# Nanobody variants against a C-type lectin from Polypedilum vanderplanki

Target C-type lectin: MMRALRIFLCLTFVILINDSFEADTSMCYGKYPIYNAAGKLIKRVCLISGSDSYTYDGAEKYCRIYGMQPLVIQNANAAKVMLQILAEVVNQLWPECTMINWPELCNVGINGRKSSNNQWYTYTHEVLPLYANFTWIEGIPLGNCLTLKVLNGNLAVKPYPCEWEIARFCEYDVA

Starting nanobody (binder), numbered sequentially along the chain: EVQLVESGGGVVQPGGSLRLSCVASRITVSTRQMAWYRQTPGNQRDWLATISPAGNTYYADSVKGRFTVSRDNAKNTVYLQMNSLRPEDTALYYCRDYFGFYWGQGTLVTVSS

Computed backbone of the complex, before any changes:
Amino acid sequence: MMRALRIFLCLTFVILINDSFEADTSMCYGKYPIYNAAGKLIKRVCLISGSDSYTYDGAEKYCRIYGMQPLVIQNANAAKVMLQILAEVVNQLWPECTMINWPELCNVGINGRKSSNNQWYTYTHEVLPLYANFTWIEGIPLGNCLTLKVLNGNLAVKPYPCEWEIARFCEYDVA
Amino acid sequence: EVQLVESGGGVVQPGGSLRLSCVASRITVSTRQMAWYRQTPGNQRDWLATISPAGNTYYADSVKGRFTVSRDNAKNTVYLQMNSLRPEDTALYYCRDYFGFYWGQGTLVTVSS
């Protein structure tokens, strides 16, 4: 693999470094593409396998260690891909998780924590760029961490306890 | 590599009880979501019960009130206590590291008069 190259310019010397950190996807169960509106591949989604912790914070640490980050669903294409992943892949791994019956343990953790100002943020404390047309599910269990679920064959988001261990996804950029 | 070994299956009369054991190696059951499934011929595996690292337990409606999942961390073992067994509980029973995608080999339970 080519080493990362990063150009540092300093007053007295120039350091030429190619710094291209590739995500280590060796522990991903599956890797799924996300395209922008123009049809260009912009990132991939990794289904986490082998993490020591599947809480919000545990998954954030896992993603970061492997050069990835918790999944953000920012547009209609990402939402479509995630619905297809839940419909086809999660059911194969967890047969109790179906498009018509989605128990709580089937919810999938994504990037998003609600702070005391009632605003949603990424794990890096930027305003969460969430796809605007999601259905939101309210109610018990309450919580401050965002999850995906299936409701009546459609994708929905639900606030959920951050300490719950559930299936989670990282994302990574395509070079 | 991770291994999960189920035991405790056998033949029992309706209304009887069995306790299944799942001994794990190369994972620590106390830090994992551990689950029990069962399978009848020609069907997908059915989820039955899960125990979280915190000790929270979850059950499928079909077994709630009759089955209890528990663990012994010192023995690195997960249990399924099955009470009030019915003929429809006849199946091959598996334990699983739920998010690590590891399955055991299964232990057969037969409930017959």
């Amino acid at each position: 693999m080519m080493r990362a190259l990063r150009i540092f310019l300093c007053l007295t010397f120039v350091i030429l470094i190619n710094d291209s950190f590739e995500a280590d996807t060796s522990m991903c169960y599956g890797k799924y593409p996300i395209y922008n509106a123009a049809g260009k591949l912009i990132k991939r989604v990794c289904l986490i396998s082998g993490s020591d912790s599947y809480t919000y914070d545990g998954a954030e640490k896992y993603c970061r260690i492997y050069g990835m980050q918790p999944l953000v669903i920012q547009n209609a294409n990402a939402a479509k891909v995630m619905l297809q992943i839940l419909a086809e892949v999660v059911n194969q791994l967890w047969p109790e998780c179906t498009m018509i019956n989605w128990p709580e343990l089937c919810n999938v953790g994504i990037n998003g924590r609600k702070s005391s100002n009632n605003q949603w943020y990424t794990y890096t404390h930027e305003v969460l760029p969430l796809y605007a047309n999601f259905t939101w599910i309210e109610g018990i269990p309450l919580g401050n961490c965002l999850t995906l679920k299936v409701l009546n064959g459609n994708l929905a988001v639900k606030p959920y306890p951050c300490e719950w261990e559930i299936a989670r996804f990282c994302e990574y950029d395509v070079a | 590599e991770v291994q999960l070994v189920e035991s405790g299956g056998g033949v029992v009369q309706p209304g009887g009880s069995l306790r299944l054991s799942c001994v794990a190696s190369r994972i620590t059951v106390s830090t994992r979501q551990m689950a029990w499934y069962r399978q009848t011929p020609g069907n997908q595996r059915d989820w039955l019960a899960t125990i979280s690292p915190a000790g929270n337990t979850y059950y499928a409606d079909s077994v709630k009130g009759r089955f209890t999942v528990s663990r012994d961390n010192a023995k690195n073992t997960v249990y399924l206590q099955m009470n009030s067994l019915r003929p429809e509980d006849t199946a091959l029973y598996y334990c699983r590291d739920y998010f690590g995608f590891y399955w055991g080999q299964g232990t057969l339970v037969t409930v017959s008069s």

All structures and binding effects were model predictions, and experiments might show otherwise.

## Alanine 54 to serine

Replacing alanine 54 with serine in CDR2 raised predicted affinity. Ala54 had made no consistent contact, whereas Ser54 hydrogen-bonded to target Glu165 through both its backbone and its side chain. The added hydroxyl probably supplied a partner for the carboxylate at little cost in space. The replacement was carried forward.

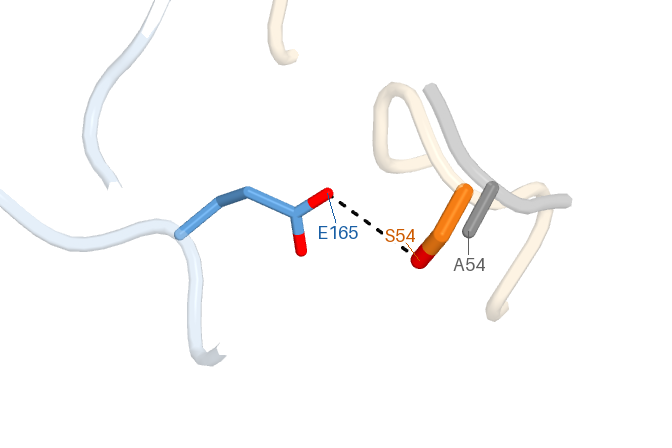
Alanine 54 to serine beside target Glu165, with the old side chain gray, the new one orange and target residues blue. In every panel, a dashed line is a polar contact in that particular model; a bond that most other predictions lack is treated as absent in the text.

## Tyrosine 98 to asparagine and phenylalanine 101 to alanine

With tyrosine 98 changed to asparagine and phenylalanine 101 to alanine, the variant was predicted to bind far more weakly than the best design so far, and its pose was uncertain. In CDR3, Tyr98 had lain against target Trp94, Glu96 and Leu105, hydrogen-bonding to the first two. Phe101 had covered target Tyr29, Ser49, Leu93 and Trp94. Removing both rings may have sacrificed too much nonpolar surface.

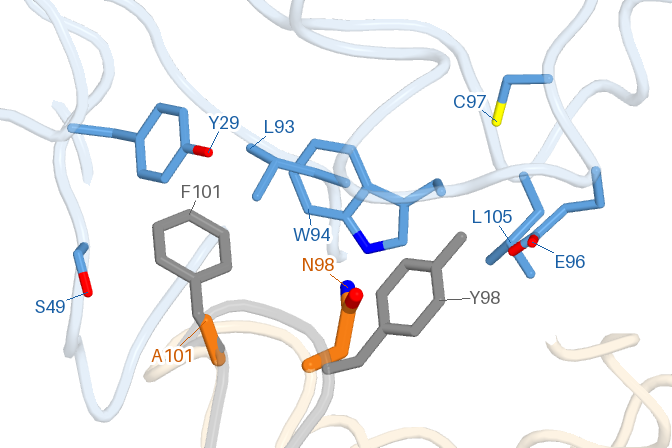
Tyrosine 98 to asparagine and phenylalanine 101 to alanine, overlaid on the earlier pose near target Tyr29, Leu93, Trp94 and Glu96.

## Proline 53 to asparagine and phenylalanine 101 to leucine

Changing proline 53 to asparagine and phenylalanine 101 to leucine sharply lowered predicted affinity and left no reliable pose. Pro53 had rested against target Glu165, and its ring may have helped shape CDR2. Leucine kept position 101 hydrophobic but offered less surface than phenylalanine. The two effects could not be separated.

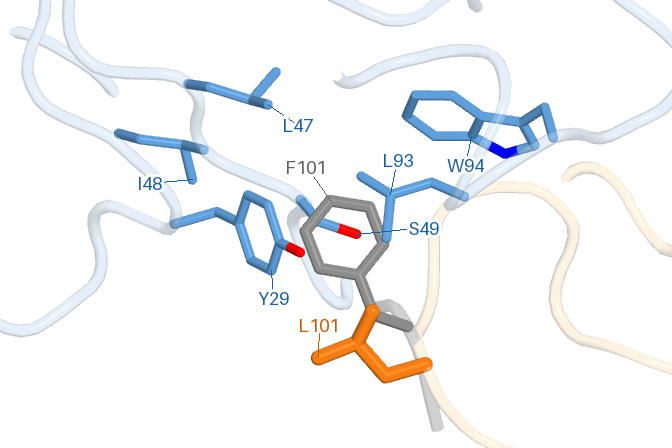
Phenylalanine 101 to leucine among target Tyr29, Ser49, Leu93 and Trp94.

## Arginine 96 to histidine and phenylalanine 101 to tyrosine

When arginine 96 became histidine and phenylalanine 101 became tyrosine, the modelled interface deteriorated severely, with no dependable placement of the binder. Arg96, at the base of CDR3, had hydrogen-bonded to the backbone of target Leu93. Histidine may have been too short for that bond, while tyrosine brought a hydroxyl toward a largely nonpolar patch.

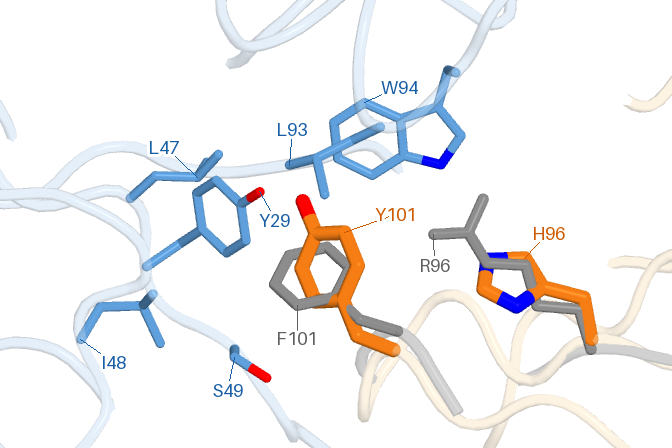
Arginine 96 to histidine and phenylalanine 101 to tyrosine, superimposed on the earlier pose near target Tyr29, Leu93 and Trp94.

## Threonine 31 to serine

Replacing threonine 31 with serine in CDR1 caused a large fall in predicted affinity, and the pose became uncertain. Thr31 had only grazed target Ser51, Asp52 and Ser53. These faint contacts did not explain so strong a response to losing a methyl group.

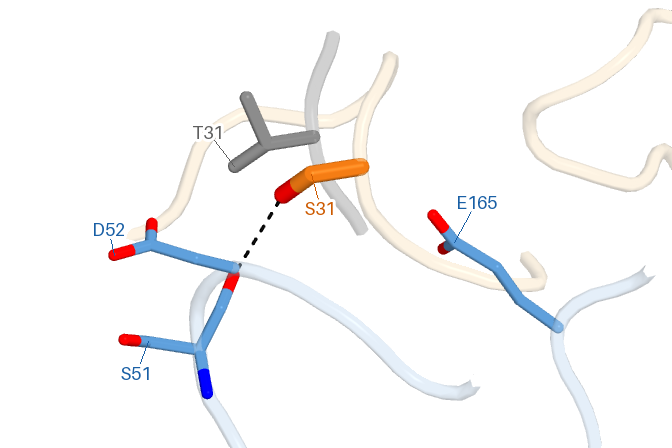
Threonine 31 to serine near target Ser51, Asp52 and Glu165.

## Arginine 96 to histidine

On its own, arginine 96 to histidine greatly decreased predicted affinity and gave no trustworthy pose. It was therefore damaging without Tyr101, whose effect remained unknown. Arginine's long side chain and guanidinium donors probably suited the backbone carbonyl of target Leu93 better than a short, usually neutral imidazole.

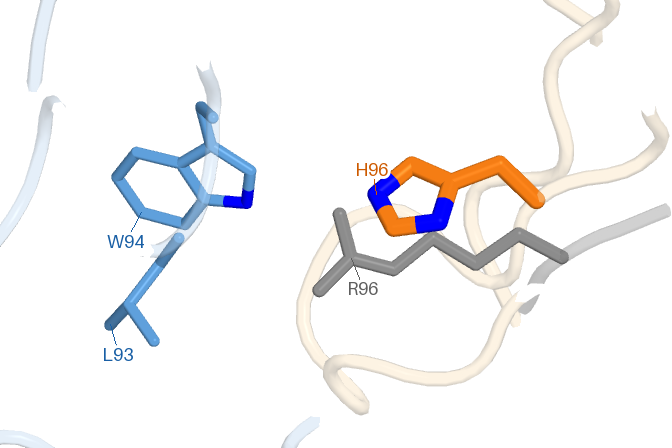
Arginine 96 to histidine beside target Leu93 and Trp94.

## Arginine 32 to proline

The variant with arginine 32 changed to proline was predicted to bind much more weakly and could not be placed with confidence. In CDR1, Arg32 had lain against target Ser51 and hydrogen-bonded to its backbone. Proline had no donor to offer and may also have distorted the loop.

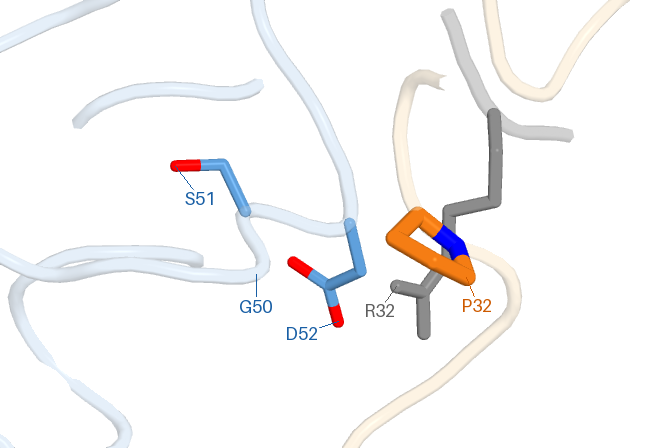
Arginine 32 to proline near target Gly50, Ser51 and Asp52.

## Arginine 32 to valine and tyrosine 98 to aspartate

Combining arginine 32 to valine with tyrosine 98 to aspartate made the modelled interface deteriorate markedly, again without a reliable pose. Valine could not reproduce arginine's hydrogen bond to target Ser51. Aspartate put a negative charge where Tyr98 had bonded to target Glu96, so repulsion was plausible, although neither replacement was tested alone.

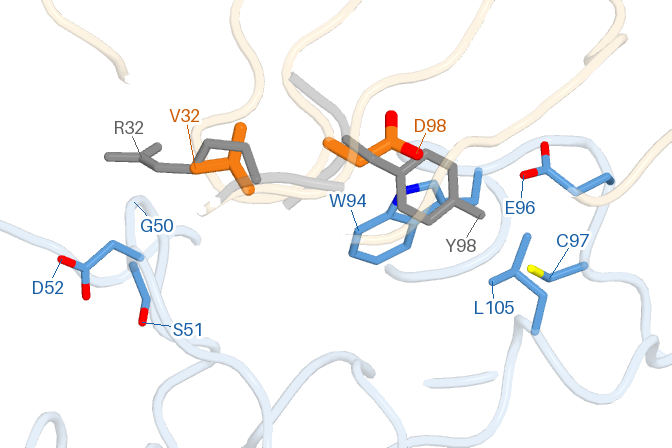
Arginine 32 to valine and tyrosine 98 to aspartate, overlaid on the earlier pose near target Ser51, Trp94 and Glu96.

## Phenylalanine 99 to tyrosine and phenylalanine 101 to leucine

Predicted affinity fell when phenylalanine 99 became tyrosine and phenylalanine 101 became leucine, and the binder's position was doubtful. In CDR3, Phe99 had nestled against target Trp94, Ile166 and Ala167, with a backbone hydrogen bond to target Gly50. A hydroxyl may have fitted poorly among these nonpolar side chains, but Leu101 could also have contributed.

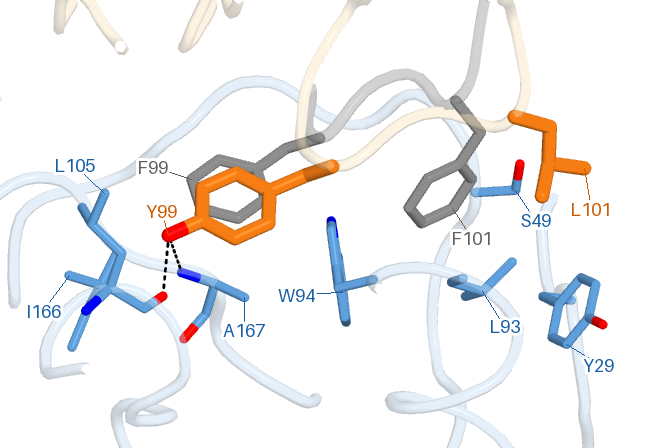
Phenylalanine 99 to tyrosine and phenylalanine 101 to leucine among target Tyr29, Leu93, Trp94, Ile166 and Ala167.

## Glutamine 33 to arginine

Changing glutamine 33 to arginine in CDR1 decreased predicted affinity steeply and left the pose unresolved. Gln33 had made only marginal contact with target Leu105 and Glu165. The nearby acid might have complemented arginine, but the longer side chain perhaps lacked room.

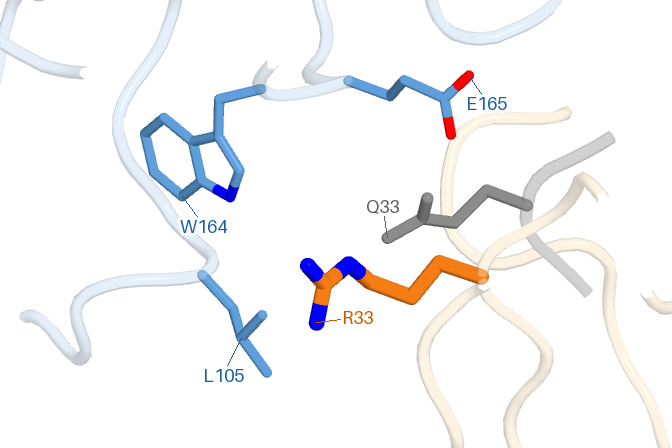
Glutamine 33 to arginine near target Leu105, Trp164 and Glu165.

## Asparagine 56 to serine and tyrosine 98 to serine

With asparagine 56 and tyrosine 98 both changed to serine, the variant was predicted to bind more tightly. In CDR2, Asn56 had lacked a stable contact, and Ser56 only brushed target Glu104. Ser98 kept the backbone hydrogen bond to target Trp94 but gave up tyrosine's packing and its bond to target Glu96.

The pose also shifted: binder Gln33 now hydrogen-bonded to the backbone of target Cys106, and binder Ser52 and Ser54 to target Glu104. The smaller side chains may have allowed this arrangement, although neither could be credited alone. Both were retained.

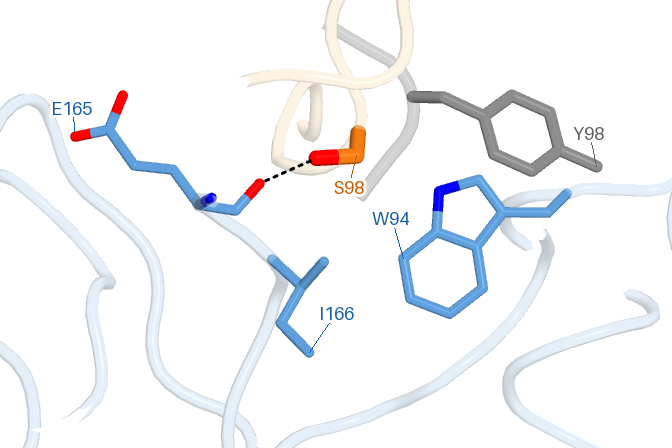
Tyrosine 98 to serine near target Trp94, Glu165 and Ile166, with the old binder overlaid on the new pose.

## Phenylalanine 101 to leucine

Introduced alone into the best design so far, phenylalanine 101 to leucine increased predicted affinity. Phe101 had contacted target Tyr29, Ser49 and Leu93, and Leu101 kept Tyr29 and Leu93. No new contact explained the gain, though leucine may have fitted the shifted pose more easily. Its earlier unfavorable appearances had involved other replacements and the previous pose. Leu101 was kept.

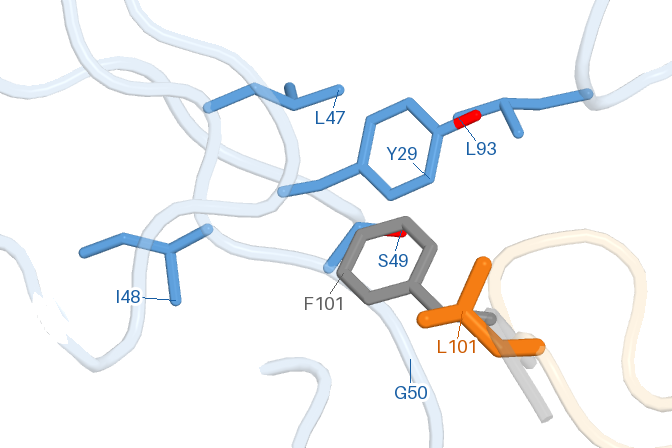
Phenylalanine 101 to leucine beside target Tyr29, Ser49 and Leu93.

## Threonine 31 to lysine and glycine 100 to aspartate

After threonine 31 was changed to lysine and glycine 100 to aspartate, the modelled interface improved. Lys31 preserved threonine's packing and backbone hydrogen bond with target Glu165 but lost its side-chain bond. Its positive charge may have suited this acidic region, though no salt bridge appeared.

In CDR3, Gly100 had grazed target Gly50, whereas Asp100 lightly touched target Leu93 and Trp94. The backbone bond to Trp94 passed from binder Ser98 to Phe99, and framework Trp47 gained contact with target Trp102. Both replacements were carried forward, with their individual contributions unknown.

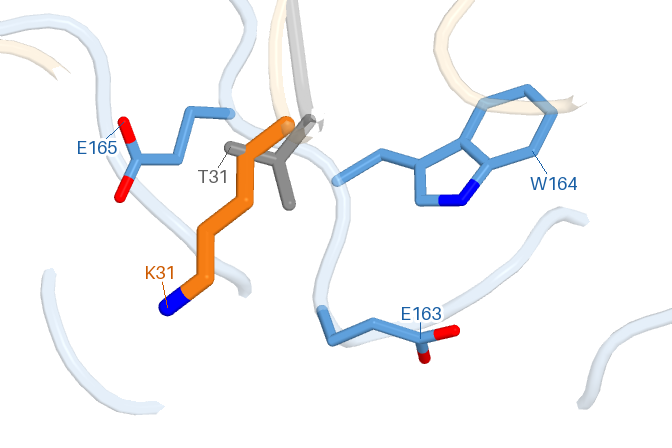
Threonine 31 to lysine beside target Glu163, Trp164 and Glu165.

## Serine 98 to tyrosine and leucine 101 to phenylalanine

Reverting serine 98 to tyrosine and leucine 101 to phenylalanine lowered predicted affinity substantially. Tyr98 traded serine's hydrogen bond to target Glu96 for a backbone bond to target Trp94 and packing against Trp94, Cys97 and Cys106. Phe101 added contacts with target Leu47, Ser49 and Trp94. However, binder Phe99 lost its backbone bonds to Ser49 and Trp94 and its contact with Cys106. The two rings apparently gained surface at their neighbor's expense.

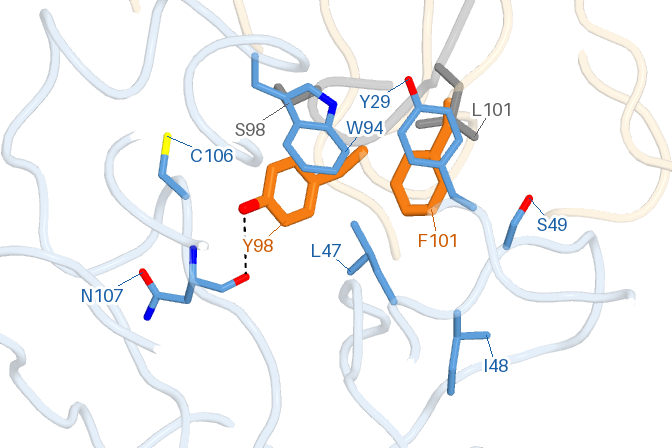
Serine 98 to tyrosine and leucine 101 to phenylalanine among target Tyr29, Ser49, Trp94 and Cys106.

## Lysine 31 to isoleucine

Replacing lysine 31 with isoleucine gave a variant predicted to bind far more weakly, with no reliable pose. Lys31 had lain along target Glu165, joined to it backbone to backbone. Isoleucine offered neither lysine's charge nor the hydroxyl of the earlier threonine, and probably suited this acidic surface poorly.

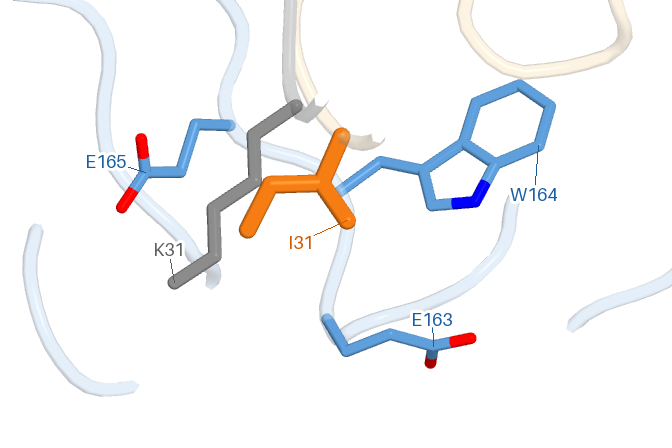
Lysine 31 to isoleucine beside target Glu163, Trp164 and Glu165.

## Serine 54 to histidine and leucine 101 to valine

Predicted affinity fell sharply when serine 54 became histidine and leucine 101 became valine. His54 still touched target Trp164 but lost serine's hydrogen bond to target Glu104. Val101 retained leucine's partners, target Tyr29 and Leu93. Binder Tyr58 and Phe99 gained contacts with target Glu104 and Asn107, respectively. The missing hydrogen bond was a plausible cause, but looser packing by valine could not be excluded.

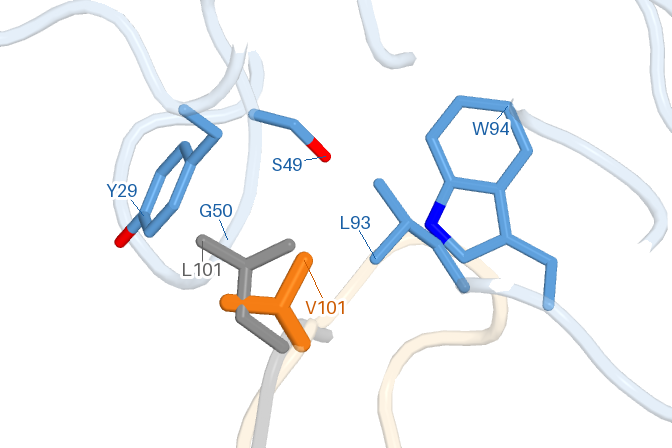
Leucine 101 to valine near target Tyr29, Leu93 and Trp94.

## Arginine 32 to lysine and proline 53 to isoleucine

Changing arginine 32 to lysine and proline 53 to isoleucine decreased predicted affinity. Lys32 kept arginine's salt bridge with target Glu165 but not its packing, and Ile53, like proline, rested on target Trp164. Binder Lys31 lost its hold on Glu165, and binder Gln33 its bond to target Cys106. New contacts from binder Ser98 to target Trp94 and binder Leu101 to target Ser49 apparently did not offset this loosening of CDR1.

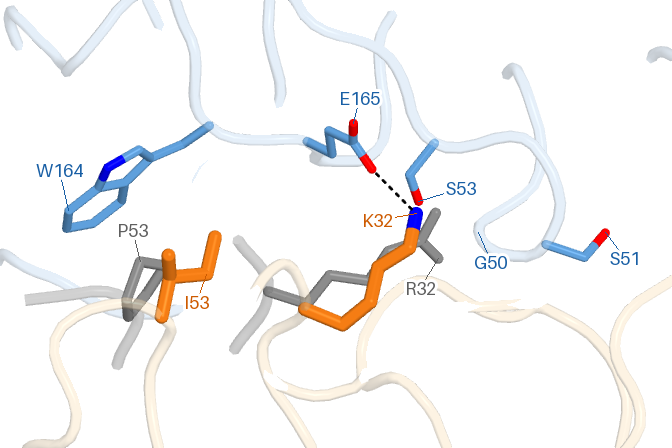
Arginine 32 to lysine and proline 53 to isoleucine near target Ser51, Trp164 and Glu165.

## The resulting design and the target's preferences

The best design overall carried Lys31, Ser54, Ser56, Ser98, Asp100 and Leu101. It was predicted to bind far more tightly than the starting nanobody, with a confidently modelled interface.

Final sequence: EVQLVESGGGVVQPGGSLRLSCVASRITVSKRQMAWYRQTPGNQRDWLATISPSGSTYYADSVKGRFTVSRDNAKNTVYLQMNSLRPEDTALYYCRDSFDLYWGQGTLVTVSS

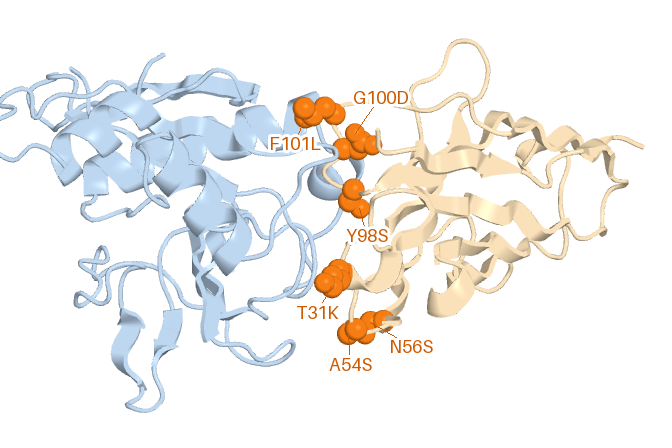
The final complex, with the target pale blue, the binder pale orange and side chains that differ from the start as orange spheres.

The predictions favored a hydrophobic CDR3 anchor with modestly sized neighbors. Binder Phe99 lay against target Trp94, Cys106, Ile166 and Ala167, flanked by a small polar Ser98 bonded to target Glu96 and an aliphatic Leu101 on target Tyr29 and Leu93. The long Arg96 reached the Leu93 backbone. The binder's unchanged aromatics extended this surface: Tyr37 on target Pro95 and Glu96, Trp47 on target Met99, Ile100 and Trp102, and Tyr58 on target Trp102 and Leu105.

Around the target's acids, the models favored donors and positive charge. Binder Ser52 and Ser54 offered small hydroxyls to Glu104, with Pro53 between them on target Trp164. Binder Lys31 and Arg32 held Glu165, and the neutral Gln33 bridged target Glu96 and the Cys106 backbone.

The predictions argued against histidine at binder position 96, serine or isoleucine at 31, proline at 32 and arginine at 33, each in the design where it was tested. They also disfavored restoring both aromatic rings at 98 and 101, whose extra contacts came with a weaker modelled hold by Phe99.